Engineer: The target is the HTH araC/xylS-type domain-containing protein from Streptomyces minutiscleroticus.

Target sequence: MHELHADLSRPWTVDELPRKAGMSRSAFAALFKERTGETPLGYLTAWRMYRAKVLLRDTPLSVQEIAVRVGYDTGTALSRAFSKKEGVSPGAWRNLTHETTRRSSA

Starting minibinder: DDEDEFDEDSEDTFDNADMALAIIDVLLEQIGKGFKKMKKLDKKIHKLLQKKDISDKEIKEIKRLFKEQDKLMEVNPKFMEIIMKLV

Co-folded model of the target and the binder:
């Protein structure tokens, strides 16, 4: 079975779509916000925080290591953004998920 | 004596641009639905994780909600490539 993603070539790559539609960056950003409810940068920030949560939950990686993986220059930059967005620190998030999911069902 | 290179630019350009716009609309609709669902799942997880006397049923629900989030993460990386190239 052929999958669209496996057969994609350069002429129809997703990253060229705004240009092929004759769309400026500002027009695309406006459409993005209209259809998703968030600016492209705001959406990217939320998605990075979400990836950070998954890595905090599922790996022993340090906050510094996670920061680089999700697109932040330093662990301090990630911690600031994470705490502002999520209301808890990355370490607190990790502890909450580990404490809750380790509890016995008894 | 030019025969048939007549005025295909408007038809061809119009079809290509309209197709790209239609694909953008579908992609943005999918992104918006996924983002809305991610926010709802995240809100539920935060609420449950903050409970002091969480029940076994609620722990099972948290694990189920994590699994739903993981599925949404698998889809989103391709959409992120678009966004990172445009911001």
């Amino acid at each position: 079975m052929h999958e669209l993603h496996a057969d994609l070539s350069r002429p129809w790559t997703v990253d060229e779509l705004p240009r092929k539609a004759g769309m400026s960056r500002s027009a695309f950003a406006a459409l993005f916000k209209e259809r998703t409810g968030e600016t492209p940068l705001g959406y990217l920030t939320a998605w990075r925080m979400y990836r950070a949560k998954v890595l905090l939950r599922d790996t022993p990686l340090s906050v510094q290591e996670i920061a680089v993986r999700v697109g932040y220059d330093t662990g301090t930059a990630l911690s600031r953004a994470f705490s502002k967005k999520e209301g808890v620190s990355p370490g607190a998030w990790r502890n909450l998920t580990h404490e809750t999911t380790r509890r016995s069902s008894a | 004596d030019d025969e048939d290179e007549f005025d295909e630019d408007s038809e061809d350009t119009f079809d290509n641009a309209d197709m790209a716009l239609a694909i953008i609309d579908v992609l943005l609709e999918q992104i918006g639905k996924g983002f809305k669902k991610m926010k709802k799942l995240d809100k539920k997880i935060h609420k449950l994780l903050q409970k002091k006397d969480i029940s076994d049923k609620e722990i099972k629900e948290i694990k189920r909600l994590f699994k739903e989030q993981d599925k949404l993460m698998e889809v989103n990386p391709k959409f992120m490539e678009i966004i990172m190239k445009l911001v």

Analyst: All structures and effects on binding here are computed predictions, not measurements.

Engineer: Is it favourable to change the binder from F to W at position 66 and V to L at position 87? F66 lies against target R57 and T97, and V87 against target P40 and L41.

Analyst: The prediction is neutral, so the start remains the best design so far. W66 also reaches target T101, but L87 loses a backbone hydrogen bond to target R25. Gains and losses may cancel.

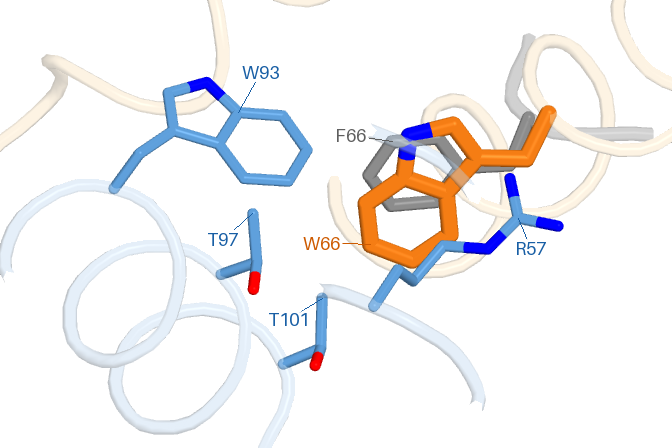
F to W at position 66, with the old side chain gray, the new orange, and target R57, W93, T97 and T101 blue. In every panel, a dashed line is a polar contact in that particular model; the text counts only contacts that most of the models share.

Engineer: Is binding likely to be reinforced by pairing F to W at position 66 with M to L at position 84, which touches target L44?

Analyst: No, it is predicted to stay as is. Both new side chains keep the old partners, perhaps just exchanging similar hydrophobic packing.

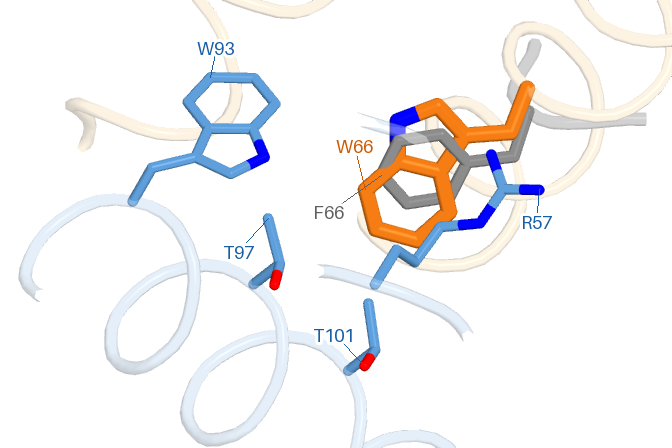
F to W at position 66, beside target R57 and T97.

Engineer: Binder I54 has a backbone hydrogen bond to target R103, and M73 rests on target Y50 and R51. True or false: I to K at position 54 with M to H at position 73 weakens binding.

Analyst: False; predicted binding is just as good. K54 only grazes target T100, and H73 target W47. Binder M38 gains contact with target A46 and W47, which may compensate.

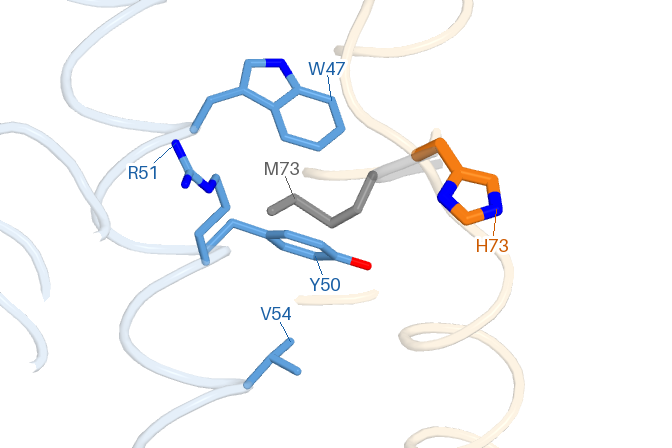
M to H at position 73, with target W47, Y50, R51 and V54.

Engineer: Are N to Q at position 16 and I to K at position 23 favourable? N16 brushes target W12 and K20, while I23 meets target L17.

Analyst: Neither favourable nor harmful, by prediction. Q16 stays marginal and K23 lies against target W12, where its long carbon stem may replace the lost packing.

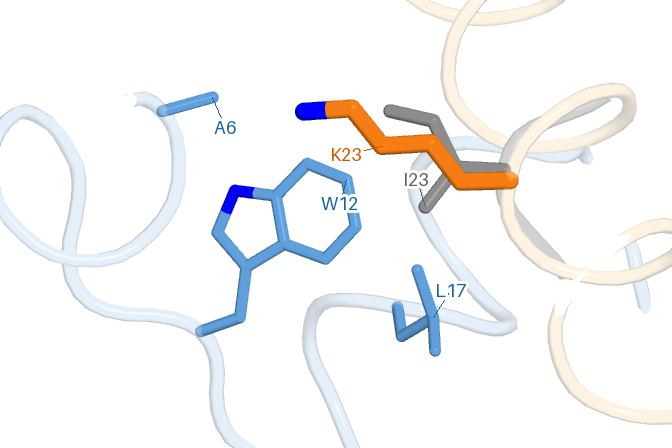
I to K at position 23, near target W12 and L17.

Engineer: Do I to V at position 59, F to W at position 66 and M to F at position 84 reinforce binding? The originals touch target R103, the R57 and T97 pair, and L44, respectively.

Analyst: No, computed binding is about the same. V59 moves to target T101 and S104, W66 adds T101, and F84 stays on L44. Extra bulk at 66 and 84 brings no evident benefit in this combination.

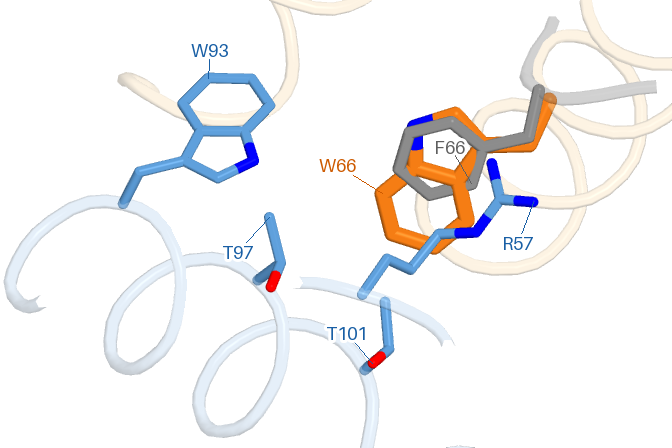
F to W at position 66, among target R57, T97 and T101.

Engineer: True or false: binding suffers with L to A at position 21, K to Q at position 63 and L to D at position 86. L21 skims target A21 and M23, K63 meets target T101, and L86 contacts target P18, R25 and F28.

Analyst: False; modelled binding holds. The binder shifts, positions 21 and 86 lack steady contacts, and Q63 hydrogen-bonds to target T100. The packing of L86 seems dispensable here.

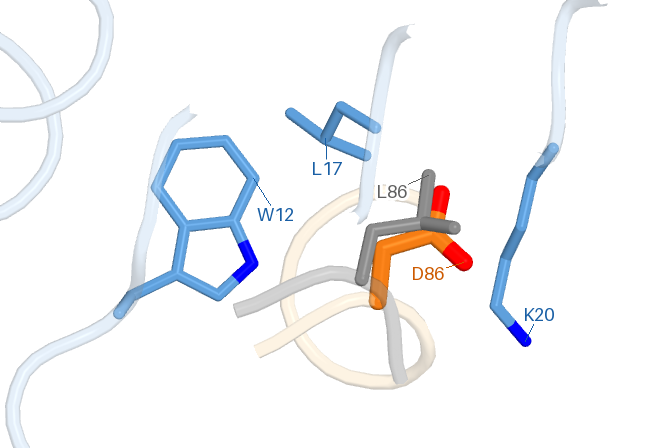
L to D at position 86, with the old binder overlaid on the new pose, near target W12, L17 and K20.

Engineer: Are A to G at position 20, D to E at position 25 and K to Q at position 85 favourable? A20 touches target K20 and A21; the others form salt bridges to target R35 and D15, respectively.

Analyst: They are predicted to be neutral. All three new residues make only glancing contact, suggesting neither salt bridge is essential.

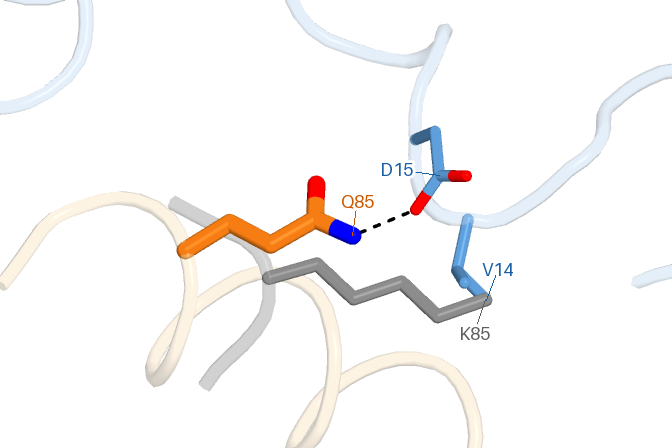
K to Q at position 85, beside target V14 and D15.

Engineer: Is binding reinforced by F to R at position 66, K to Q at position 78 and M to R at position 80? F66 sits on target R57 and T97, K78 on target H5, and M80 on target Y43 and W47.

Analyst: No, the prediction is that it is undermined. R66 hydrogen-bonds to T97 but puts a positive charge beside R57. R80 loses Y43, and Q78 merely brushes target L8. Repulsion and poorer aromatic packing are plausible causes, though neither is isolated.

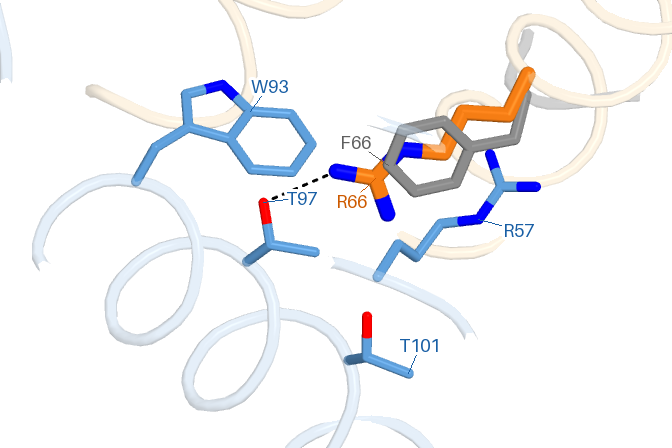
F to R at position 66, beside target R57 and T97.

Engineer: True or false: N to D at position 16, L to H at position 28 and I to M at position 31 weaken binding. N16 is peripheral, L28 nestles among target F28, L31, F32 and R35, and I31 meets target F32, T36 and Y43.

Analyst: True, this design is predicted to bind less well. The binder shifts, leaving H28 on target T36, M31 on target Y43 and D16 still peripheral. Polar histidine probably suits this hydrophobic patch poorly, although the other substitutions may contribute.

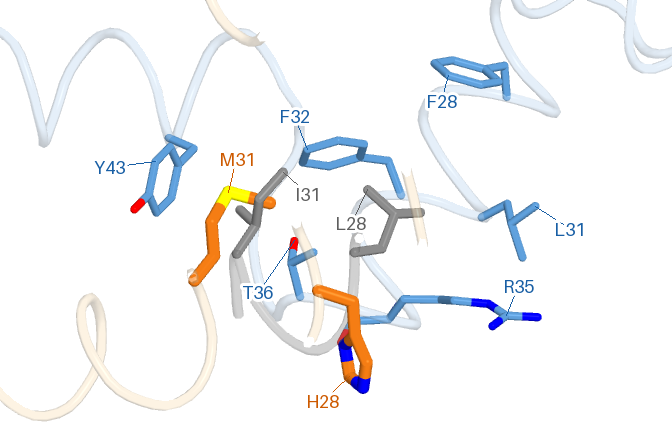
L to H at position 28 and I to M at position 31, with target F28, L31, F32, T36 and Y43.

Engineer: Are H to Y at position 46 and L to I at position 49 favourable? H46 hardly reaches target E86, while L49 contacts target W93, T97 and T100.

Analyst: The computed effect is neutral. Y46 finds target V88, and I49 lies on target L96 and T97. Losing W93 and T100 may offset the additions.

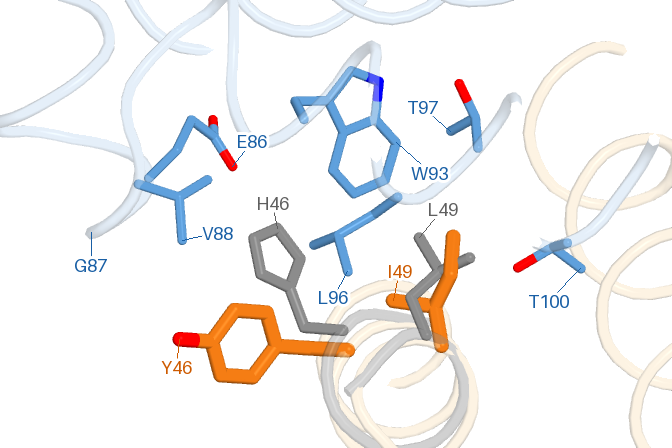
H to Y at position 46 and L to I at position 49, with target V88, W93, L96 and T97.

Engineer: Would D to E at position 56 and K to N at position 85 strengthen the interaction? D56 has no steady partner; K85 pairs with target D15.

Analyst: No, it is expected to stay level. E56 remains unengaged, while N85 touches target V14 and makes a backbone hydrogen bond to target R25, possibly replacing the salt bridge.

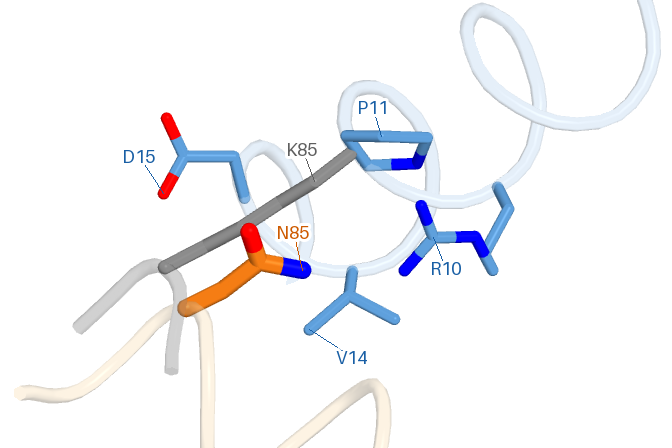
K to N at position 85, near target V14 and D15.

Engineer: True or false: binding drops with I to L at position 24, I to F at position 31 and I to V at position 45. I24 touches target L17 and F28, I31 meets target F32, T36 and Y43, and I45 grazes target W93.

Analyst: False; predicted binding matches the start, still the best design so far. L24 adds target P18 and L31, F31 keeps only Y43, and V45 stays marginal. Packing seems redistributed rather than improved.

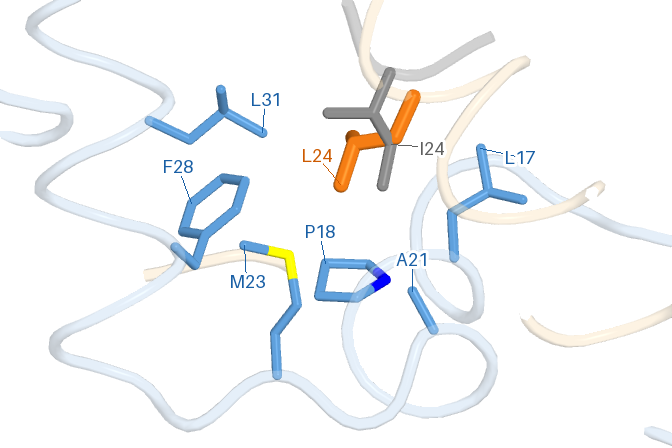
I to L at position 24, among target L17, P18, F28 and L31.

Engineer: Are H to W at position 46, F to W at position 66 and Q to L at position 69 favourable? H46 skims target E86, F66 rests on target R57 and T97, and Q69 contacts target Y50, including through a backbone hydrogen bond.

Analyst: Yes, they are predicted to be favourable, making this the best design so far. W46 spreads over target V88, W93 and L96, W66 adds target T101, and L69 touches Y50 without the hydrogen bond. Earlier designs with W66 are neutral, which points to W46, L69 or the combination. Tryptophan at 46 may cover hydrophobic surface that tyrosine misses.

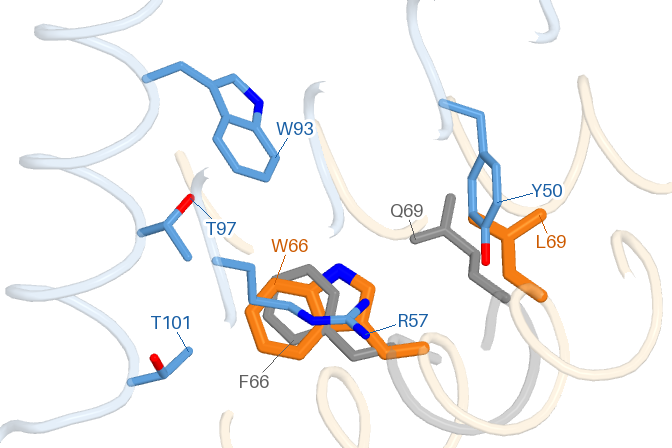
F to W at position 66 and Q to L at position 69, with target Y50, R57, T97 and T101.

Engineer: With those carried forward, is binding reinforced by I to V at position 31 and P to E at position 77? Here I31 touches target T36 and Y43, and P77 has no steady contact.

Analyst: Yes, predicted binding is reinforced, and this becomes the best design so far. V31 keeps those partners and E77 lies against target W47. The binder shifts, bringing its F35 and D42 onto target Y50 and its N76 into a hydrogen bond with target Y43, while losing packing on target L17. Removing proline may relax the second helix, or the smaller valine may let the binder settle differently.

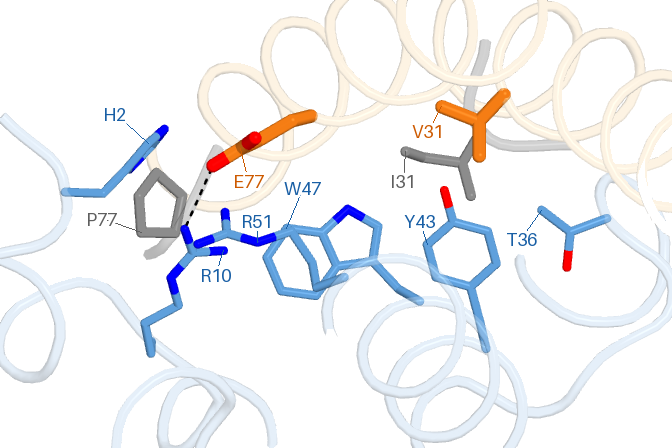
I to V at position 31 and P to E at position 77, with target T36, Y43 and W47.

Engineer: True or false: adding D to Y at position 25 and K to E at position 85 weakens that design. D25 forms a salt bridge with target R35, and K85 now has a backbone hydrogen bond to target K20.

Analyst: False; it is modelled to bind just as well, and neither substitution is kept. E85 disengages, while Y25 lies on target L31 and R35, perhaps trading charge pairing for packing.

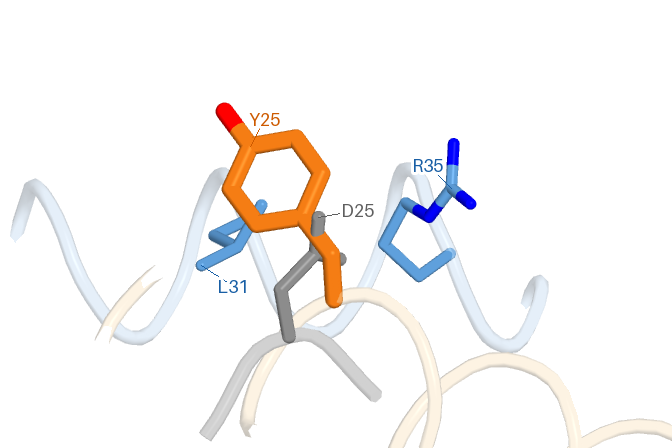
D to Y at position 25, beside target L31 and R35.

Engineer: Are F to V at position 35 and E to N at position 81 favourable? F35 spans target E38, Y43, A46 and Y50; E81 brushes target H2.

Analyst: They are neutral in the prediction and are not kept. V35 retains only Y43, and N81 grazes target L8. Binder K39 gains a salt bridge to target E38, but the contacts don't fully explain this tolerance.

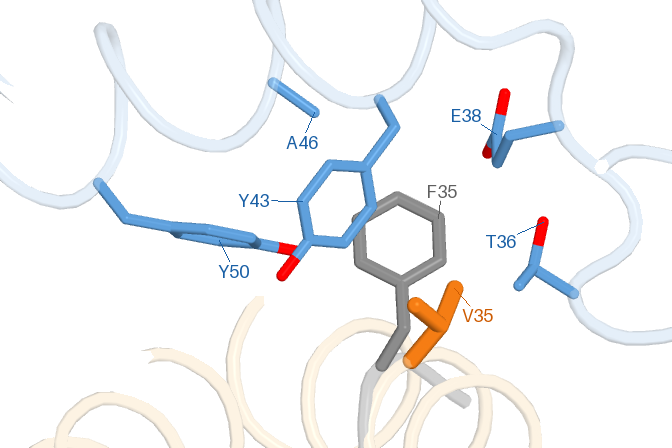
F to V at position 35, with target E38, Y43, A46 and Y50.

Engineer: Which design is best overall?

Analyst: The one with I to V at position 31, H to W at position 46, F to W at position 66, Q to L at position 69 and P to E at position 77. Its predicted binding is far better than the start's, and its interface is modelled with confidence.

Final sequence: DDEDEFDEDSEDTFDNADMALAIIDVLLEQVGKGFKKMKKLDKKIWKLLQKKDISDKEIKEIKRLWKELDKLMEVNEKFMEIIMKLV

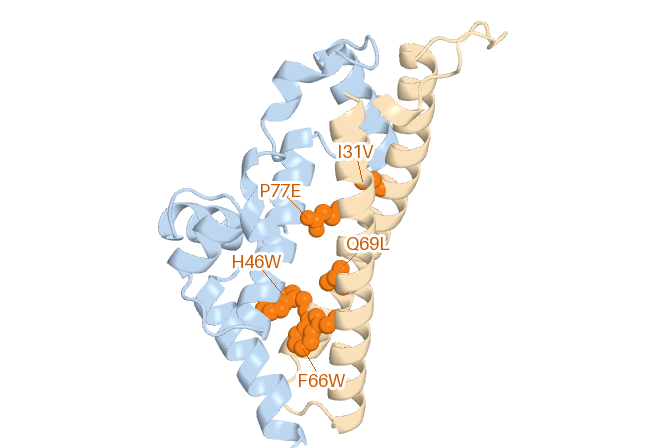
The final complex, with the target pale blue, the binder pale orange and the substituted side chains as orange spheres.

Engineer: What does this target want from a binder?

Analyst: The predictions favour two helices with a largely hydrophobic face. On the first, that means leucine at 28 against target L31 and F32, a compact branched residue at 31 against target T36 and Y43, and tryptophan at 46 over target V88, W93 and L96. On the second, they favour an aromatic at 66 along target R57 and T97, leucine at 69, and glutamate rather than proline at 77 beside target W47, with methionine retained at 80 against target F32 and Y43. The gains come from grouped substitutions, so individual credit is uncertain.

Binder positions 25, 84 and 85 appear tolerant. The predictions argue against designs that put arginine at 66 and 80, beside target R57 and the aromatic patch, or that loosen the hydrophobic packing with histidine at 28 and methionine at 31.